# Exploring a nanobody's interface with a Bacillota UPF0237 protein

The surface this nanobody covers is a sheet of strands, mixing hydrophobic and polar side chains, with a short helical stretch near the chain's end. It belongs to the UPF0237 protein HMPREF0373_02512 from Bacillota. All structures and effects on binding described here come from computational prediction, with no laboratory measurement behind them.

Target sequence: MRENTMEKTTDKTIITVVGKDTVGIIAKVCTYLASNSINVLDISQTIVQDFFNMMMIVDMSSSAKPFADCVKELEQLGEEIGVKIRCQREEIFDMMHRI

Starting nanobody sequence: QVQLVESGGGSVQAGGSLRLSCVASGDTRFVFIMGWFRQAPGKEREGVAALFTVTGRTYYADSVKGRFTVSLDNAKNTVYLQMNSLKPEDTALYYCAALAISMEEEHPGELYLYWGQGTQVTVSA

Predicted structure:
Amino acid sequence: MRENTMEKTTDKTIITVVGKDTVGIIAKVCTYLASNSINVLDISQTIVQDFFNMMMIVDMSSSAKPFADCVKELEQLGEEIGVKIRCQREEIFDMMHRI
Amino acid sequence: QVQLVESGGGSVQAGGSLRLSCVASGDTRFVFIMGWFRQAPGKEREGVAALFTVTGRTYYADSVKGRFTVSLDNAKNTVYLQMNSLKPEDTALYYCAALAISMEEEHPGELYLYWGQGTQVTVSA
């Protein structure tokens, strides 16, 4: 019921960050998200064979920008930092959103 | 590649319990989410429960909250779904799923979703 009356945009997006482990990766990504009113719901991060790997679940419902603009800006941020940042809506996430 | 094998399905009467298991094998280091989905005849596949493998955070569909519990045994690479107080509407083919981050040189950071073959759960009145 509540979902049907308030469905506007995708609430949740998966952000992945992969690359060489360097100082400040998490801080820079989170600063971008905070500046755009994107709430972080979960962060999972590991280092595997000297590569930084992070998955974030974020809530885009109050985002200052459309999803497509955030995707482009985050990918550009990744290039500036030296990591690959991807924003994705996957079938498992879409199904979890309806939970 | 990650392979998922479900087990534990079967038939029970309403009010009964079942525990599903899903064993993950292959390169499981980059699996960040494991979960359970189900599909009843004539319906779309829907999420049931999910678990973040690093933090242990869990999510449940409203229809199963309080009745189903998802858990992970990292030592065995096995995710479980404990299903209590089963209802006829829980009848479905249950699939294990795993979401992994690609470390492949061609597609770094892409998400791969792996599915099991499914295990049938039938709940009779």

Residues are numbered sequentially along each chain, without an antibody numbering scheme. Every substitution is in the nanobody, and each variant is compared with its parent, the best design so far.

## L111->M

L111 in CDR3 rests against the target's I14, T16, Q88 and E90, and its backbone hydrogen bonds to Q88. Is a methionine variant predicted to out-bind the parent?

No, it falls short and has no reliable modelled pose. Methionine is also hydrophobic, so leucine's branched shape may be what matters.

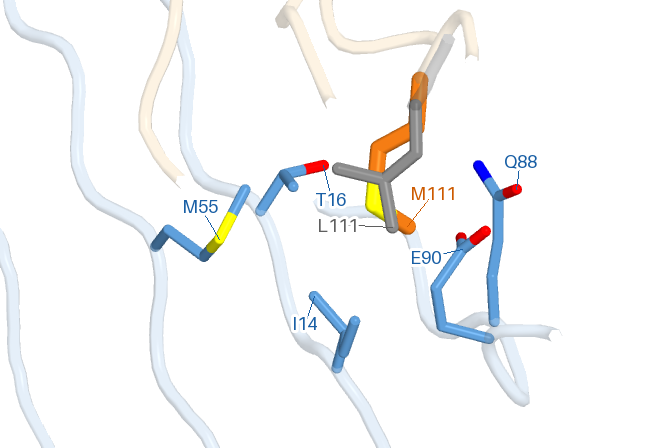
L111->M near target I14, T16, M55, Q88 and E90, with the old side chain gray, the new one orange and target residues blue. Only one of the repeated predictions is pictured each time, with dashes for its possible hydrogen bonds; the description keeps to bonds found in a majority of the models.

## T55->K

T55 in CDR2 only grazes the target's I43. Will lysine let the binder engage the target more strongly?

No, predicted binding is about as strong. Lysine also just brushes I43, suggesting that its charge finds no useful partner.

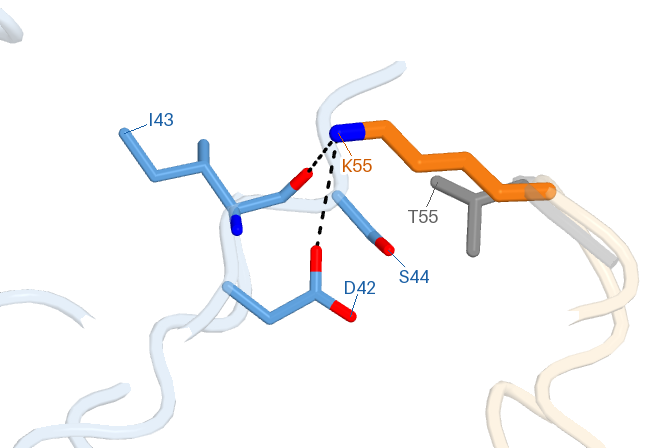
T55->K beside target D42, I43 and S44.

## G109->P

The backbone of G109 in CDR3 hydrogen bonds to the target's T16. Could proline boost affinity?

No, it likely reduces predicted binding, and no dependable pose emerges. Proline restricts the backbone and lacks an amide hydrogen, which could disrupt the loop's approach to the strand.

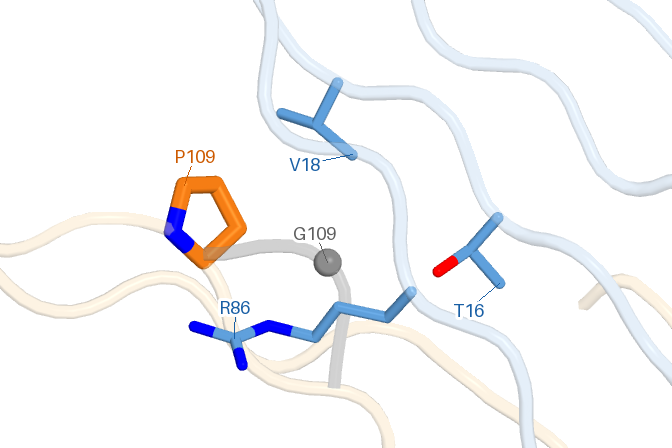
G109->P laid onto the parent's pose, with target T16, V18 and R86.

## I101->G

I101 in CDR3 lies against the target's T16 and M55. Can the glycine variant out-bind the parent?

No, it falls short in the prediction, with its placement uncertain. Removing the side chain probably leaves a hydrophobic gap and loosens the loop.

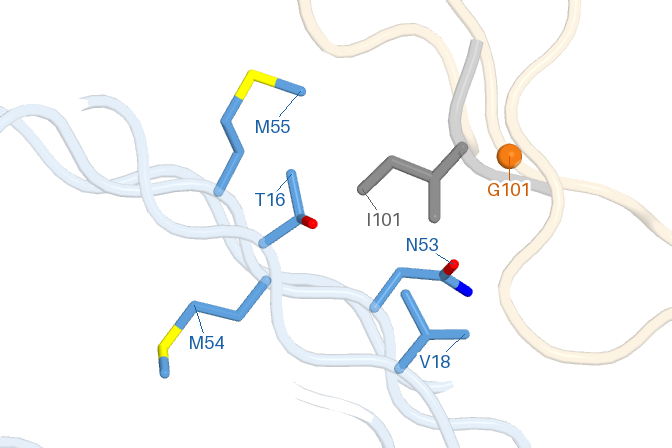
I101->G amid target T16, V18, N53, M54 and M55.

## T55->G

The parent still has T55, lightly touching the target's I43. Will glycine strengthen engagement?

No, the computed strength is much the same. The pose shifts and G55 makes no lasting contact. With lysine also tolerated, this side chain appears to contribute little.

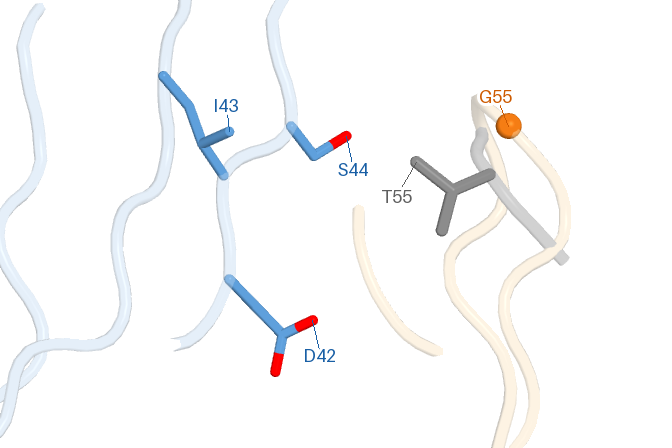
T55->G beside target D42, I43 and S44.

## P108->E

P108 in CDR3 leans on the target's K84 and forms a backbone hydrogen bond to R86. Could glutamate raise affinity?

No, predicted binding likely stays level. E108 touches K84 without forming a salt bridge, and the bond to R86 disappears. The binder's F32 gains contact with target M54, while its L111 loses side-chain packing with Q88. Nearby positive charges apparently do not guarantee a reward for an acid.

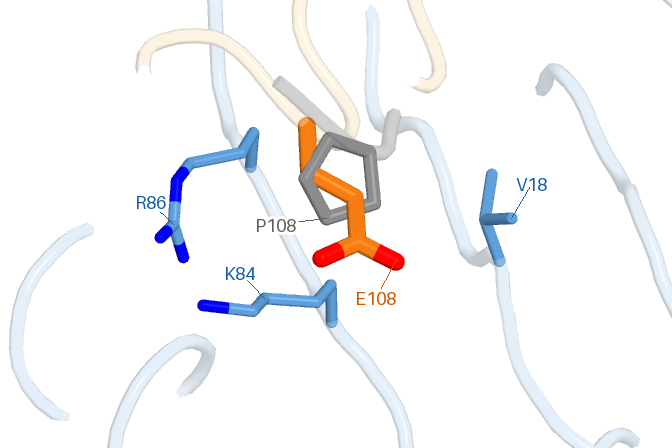
P108->E near target V18, K84 and R86.

## L113->Y

L113 in CDR3 contacts the target's helical I92. Can a tyrosine variant out-bind the parent?

No, the prediction is a tie. Y113 keeps I92 and both touches and hydrogen bonds to the target's E90. An exposed hydrogen bond competes with water, which may explain the lack of gain.

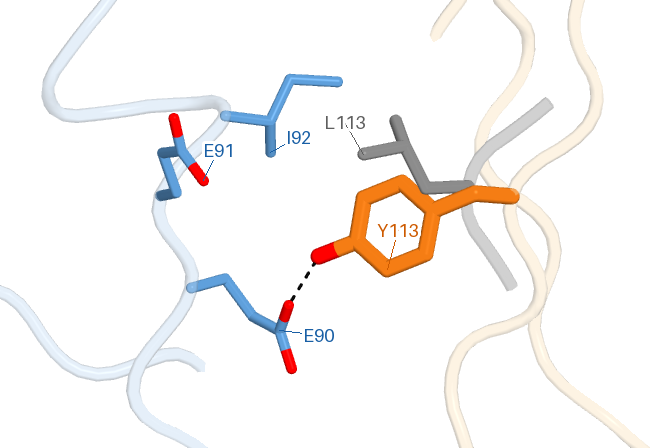
L113->Y beside target E90, E91 and I92.

## Y59->F

Y59 in CDR2 makes glancing contact with the target's M96. Will dropping its hydroxyl tighten engagement?

No, modelled binding is about as strong. F59 settles against the target's I99, a hydrophobic contact that seems too peripheral to matter.

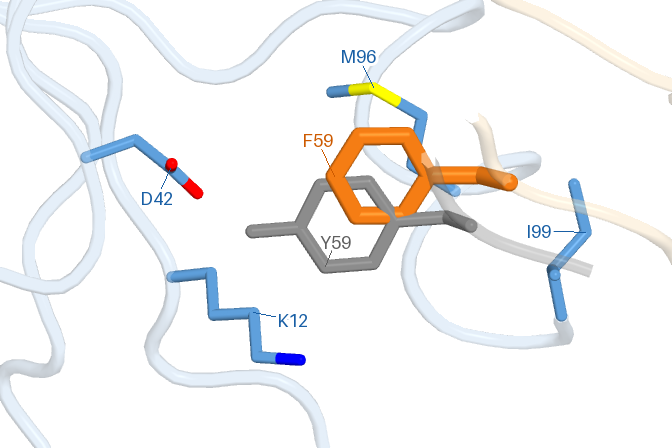
Y59->F with target K12, D42, M96 and I99.

## F32->Q + L113->I

F32 in CDR1 covers the target's S44, N53 and M55, while L113 meets I92. Could glutamine and isoleucine together boost affinity?

No, binding is expected to stay level. In a shifted pose, Q32 keeps only M55 and I113 moves to M96. The binder's W115 also reaches M96, while its F30 loses N53. Gains may offset losses, but the two substitutions cannot be judged separately.

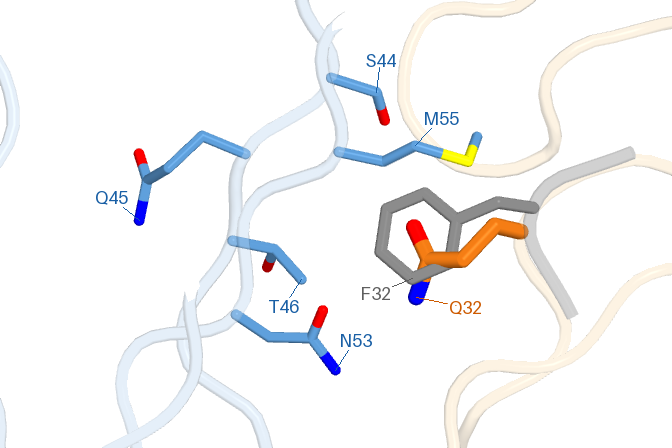
F32->Q with target S44, Q45, T46, N53 and M55.

## Y59->H

Y59 remains at the fringe of the target's M96. Can a histidine variant out-bind the parent?

No, they tie in the prediction. H59 has no persistent target contact, so the choice of ring here seems unimportant.

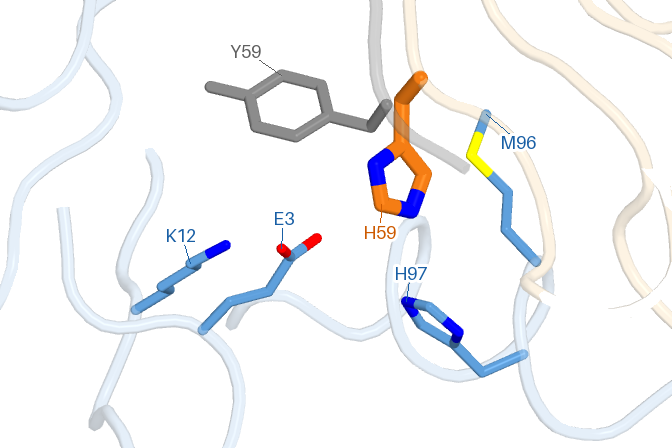
Y59->H with target E3, K12, M96 and H97.

## G109->L + L111->S

G109 bonds through its backbone to the target's T16, and L111 nestles among I14, T16, Q88 and E90. Will leucine and serine in their places strengthen engagement?

No, predicted binding is weaker, and no trustworthy pose results. Leucine may crowd the glycine's space, while serine gives up hydrophobic bulk. Either or both could be responsible.

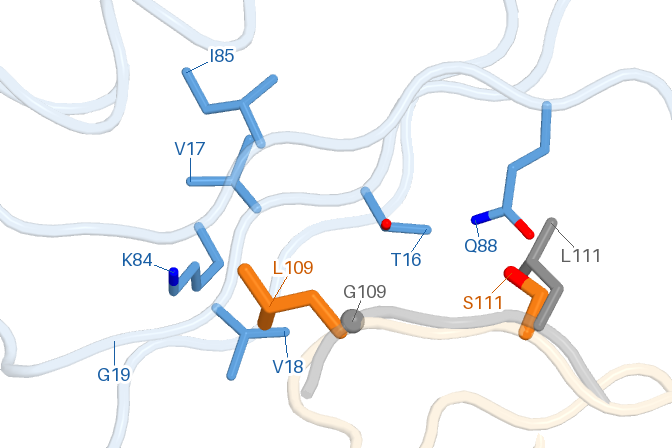
G109->L + L111->S laid onto the parent's pose, with target T16, V18, K84 and Q88 among the residues drawn.

## L111->Y

L111 occupies the patch formed by the target's I14, T16, Q88 and E90. Could tyrosine boost affinity?

No, it likely lowers predicted binding, and the complex cannot be placed with confidence. Together with the methionine result, this suggests a site that fits leucine closely.

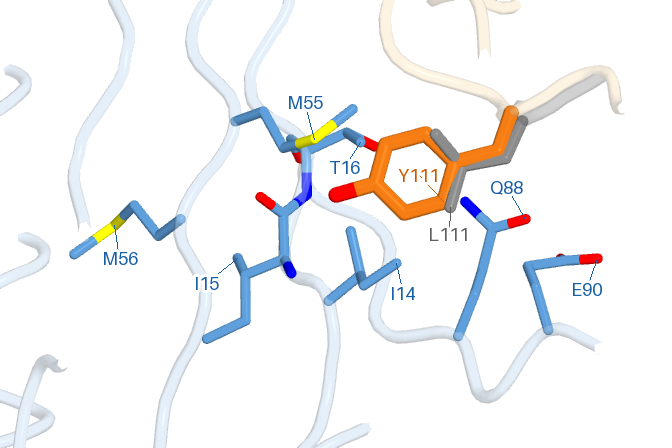
L111->Y laid onto the parent's pose, with target I14, T16, M55, Q88 and E90 among the residues drawn.

## L113->S

L113 sits against the target's I92. Can a serine variant out-bind the parent?

Yes, it is predicted to, and it becomes the new parent. S113 has no steady target contact in this model, so the contacts do not explain the gain. Perhaps a small side chain lets the helical end of the target settle more comfortably.

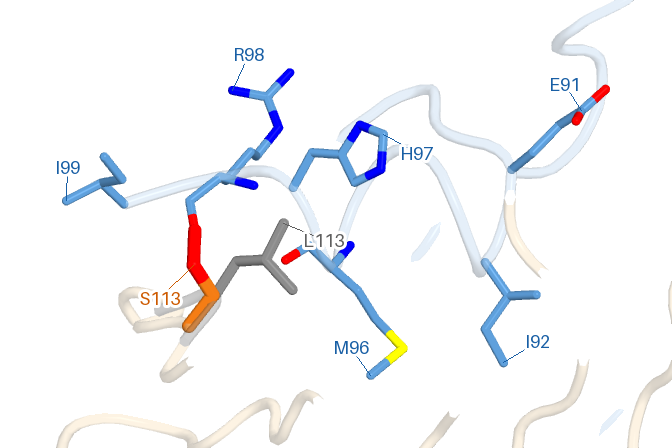
L113->S near target E91, I92, M96, H97, R98 and I99.

## F30->L + P108->L

In the new parent, F30 in CDR1 touches the target's V48, and P108 contacts K84 with a backbone bond to R86. Will leucine at both positions strengthen engagement?

Yes, computed binding is stronger, and both substitutions are carried forward. L30 touches V48 and N53, while L108 adds V18 and keeps the K84 and R86 interactions. The binder's M103 gains V48, and its framework R45 touches and hydrogen bonds to target H97. Better hydrophobic coverage is a plausible cause, though neither leucine can be credited alone.

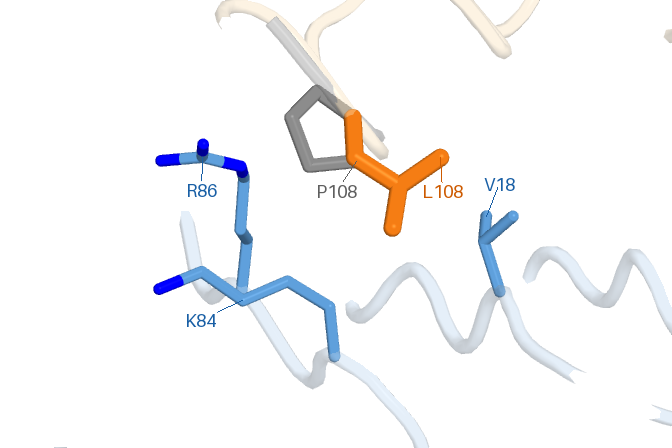
P108->L beside target V18, K84 and R86.

## F32->W + S113->K

F32 now spans the target's S44, Q45, N53 and M55. In this parent, S113 hydrogen bonds to the backbone of target M96 and R98. Could tryptophan and lysine boost affinity?

No, predicted binding likely stays level. W32 trades Q45 for T46, and K113 forms salt bridges with the target's E90 and E91. As the pose shifts, the binder's I33 gains F93 and its F37 gains E91 and I92, but R29 and L30 lose V48, and L30 also loses N53. These changes may cancel out.

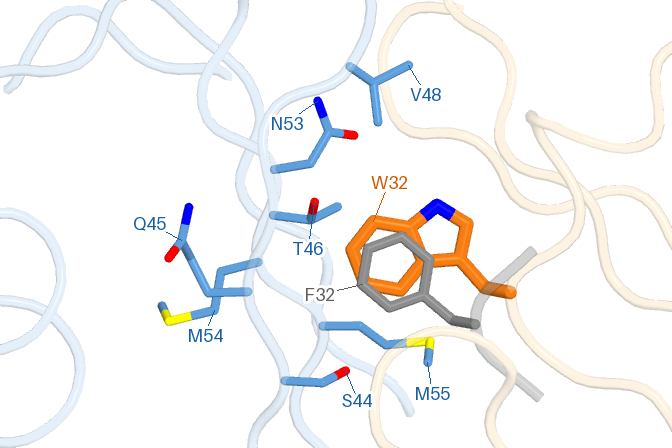
F32->W with target S44, Q45, T46, V48, N53, M54 and M55.

## R29->K

R29 in CDR1 lies along the target's V48. Can a lysine variant out-bind the parent?

No, it is a modelled tie. K29 only skims T46 and V48, and the binder's L30 loses N53. These edge contacts appear to carry little weight.

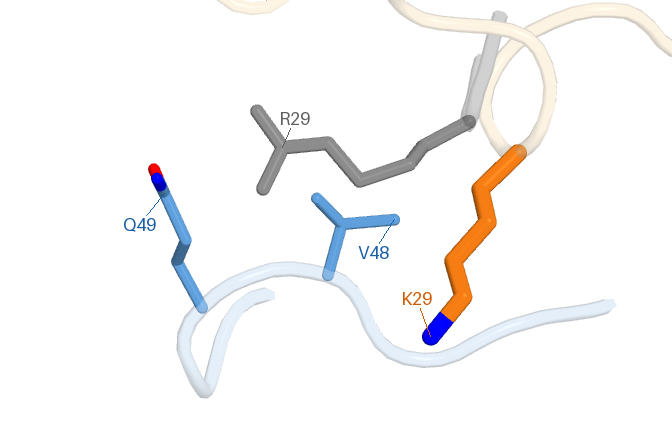
R29->K beside target V48 and Q49.

## L30->I + S113->N

L30 touches the target's V48 and N53, while S113 bonds to the backbone of M96 and R98. Will isoleucine and asparagine strengthen engagement?

No, predicted engagement is weaker. I30 keeps only V48. N113 retains the M96 bond and touches M96 and I99, but lacks the R98 bond. The binder's F37 and W115 lose H97, and its M103 loses V48. Looser packing at both sites may be responsible, with neither substitution isolated.

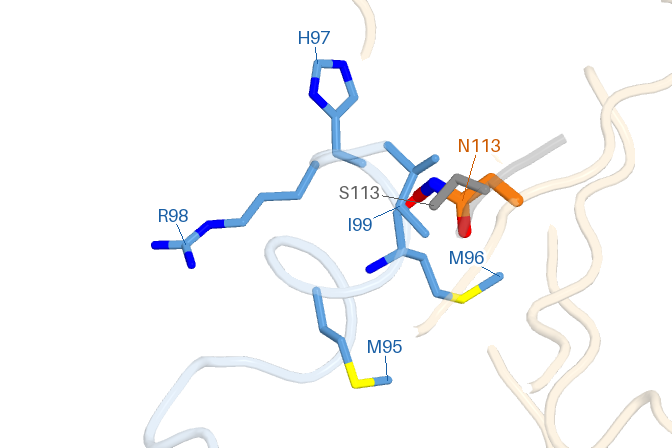
S113->N near target M95, M96, H97, R98 and I99.

## F32->H

F32 rests on the target's S44, Q45, N53 and M55. Could histidine boost affinity?

Yes, it likely boosts predicted binding, and the substitution is kept. H32 hydrogen bonds to S44 and N53 while lying against S44, M54 and M55. The pose shifts, and the binder's L99, I101 and L111 gain M55, N53 and I14 respectively, while its L30, I33 and F37 lose N53, M96 and H97 respectively. A compact ring with polar nitrogens seems to suit this partly polar patch.

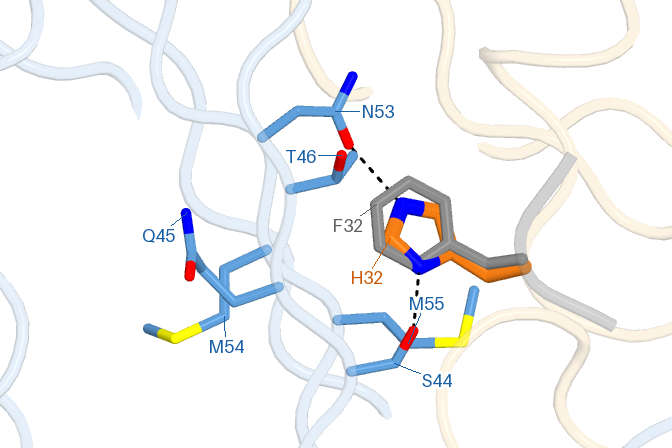
F32->H with target S44, Q45, T46, N53, M54 and M55.

## The resulting design

The best design carries F30->L + F32->H + P108->L + L113->S. Its predicted binding is far better than that of the starting nanobody, although the modelled interface is only moderately certain.

Final nanobody sequence: QVQLVESGGGSVQAGGSLRLSCVASGDTRLVHIMGWFRQAPGKEREGVAALFTVTGRTYYADSVKGRFTVSLDNAKNTVYLQMNSLKPEDTALYYCAALAISMEEEHLGELYSYWGQGTQVTVSA

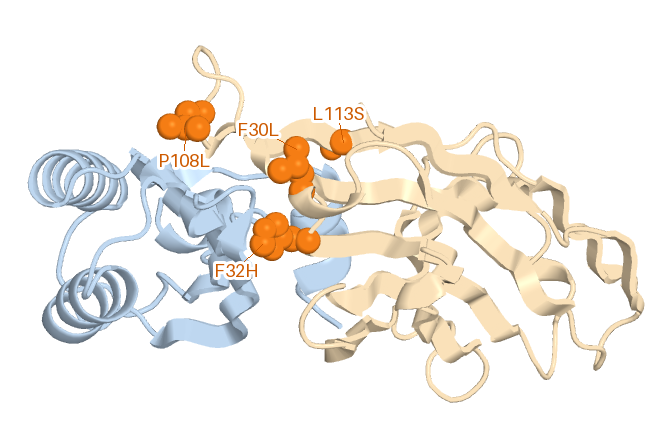
The final complex, with the target pale blue, the binder pale orange and side chains that differ from the start as orange spheres.

## What does this target want from a binder?

The predictions favor a CDR3 fitted closely to the target's strands. That means a hydrophobic I101 over target T16 and M55, a glycine at 109 whose backbone bonds to T16 and Q88, and a leucine at 111 against I14, T16 and Q88. In CDR1, they favor histidine at 32, pairing with target S44 and N53. Leucines at 30 and 108, covering target V48 and V18, are supported as a pair. Serine is the preferred residue among those tried at 113.

The final model also places the binder's F37 against the target's helical I92, M95 and M96, and pairs binder R57 with target D42 and binder E110 with target R86, though no variant tests those positions. The substitutions tried at binder positions 29, 55 and 59 make little predicted difference.

The models argue against stripping the side chain from 101, putting proline at 109 or replacing L111, even with methionine. They also caution against assuming that an extra hydrogen bond or salt bridge at the rim will improve binding.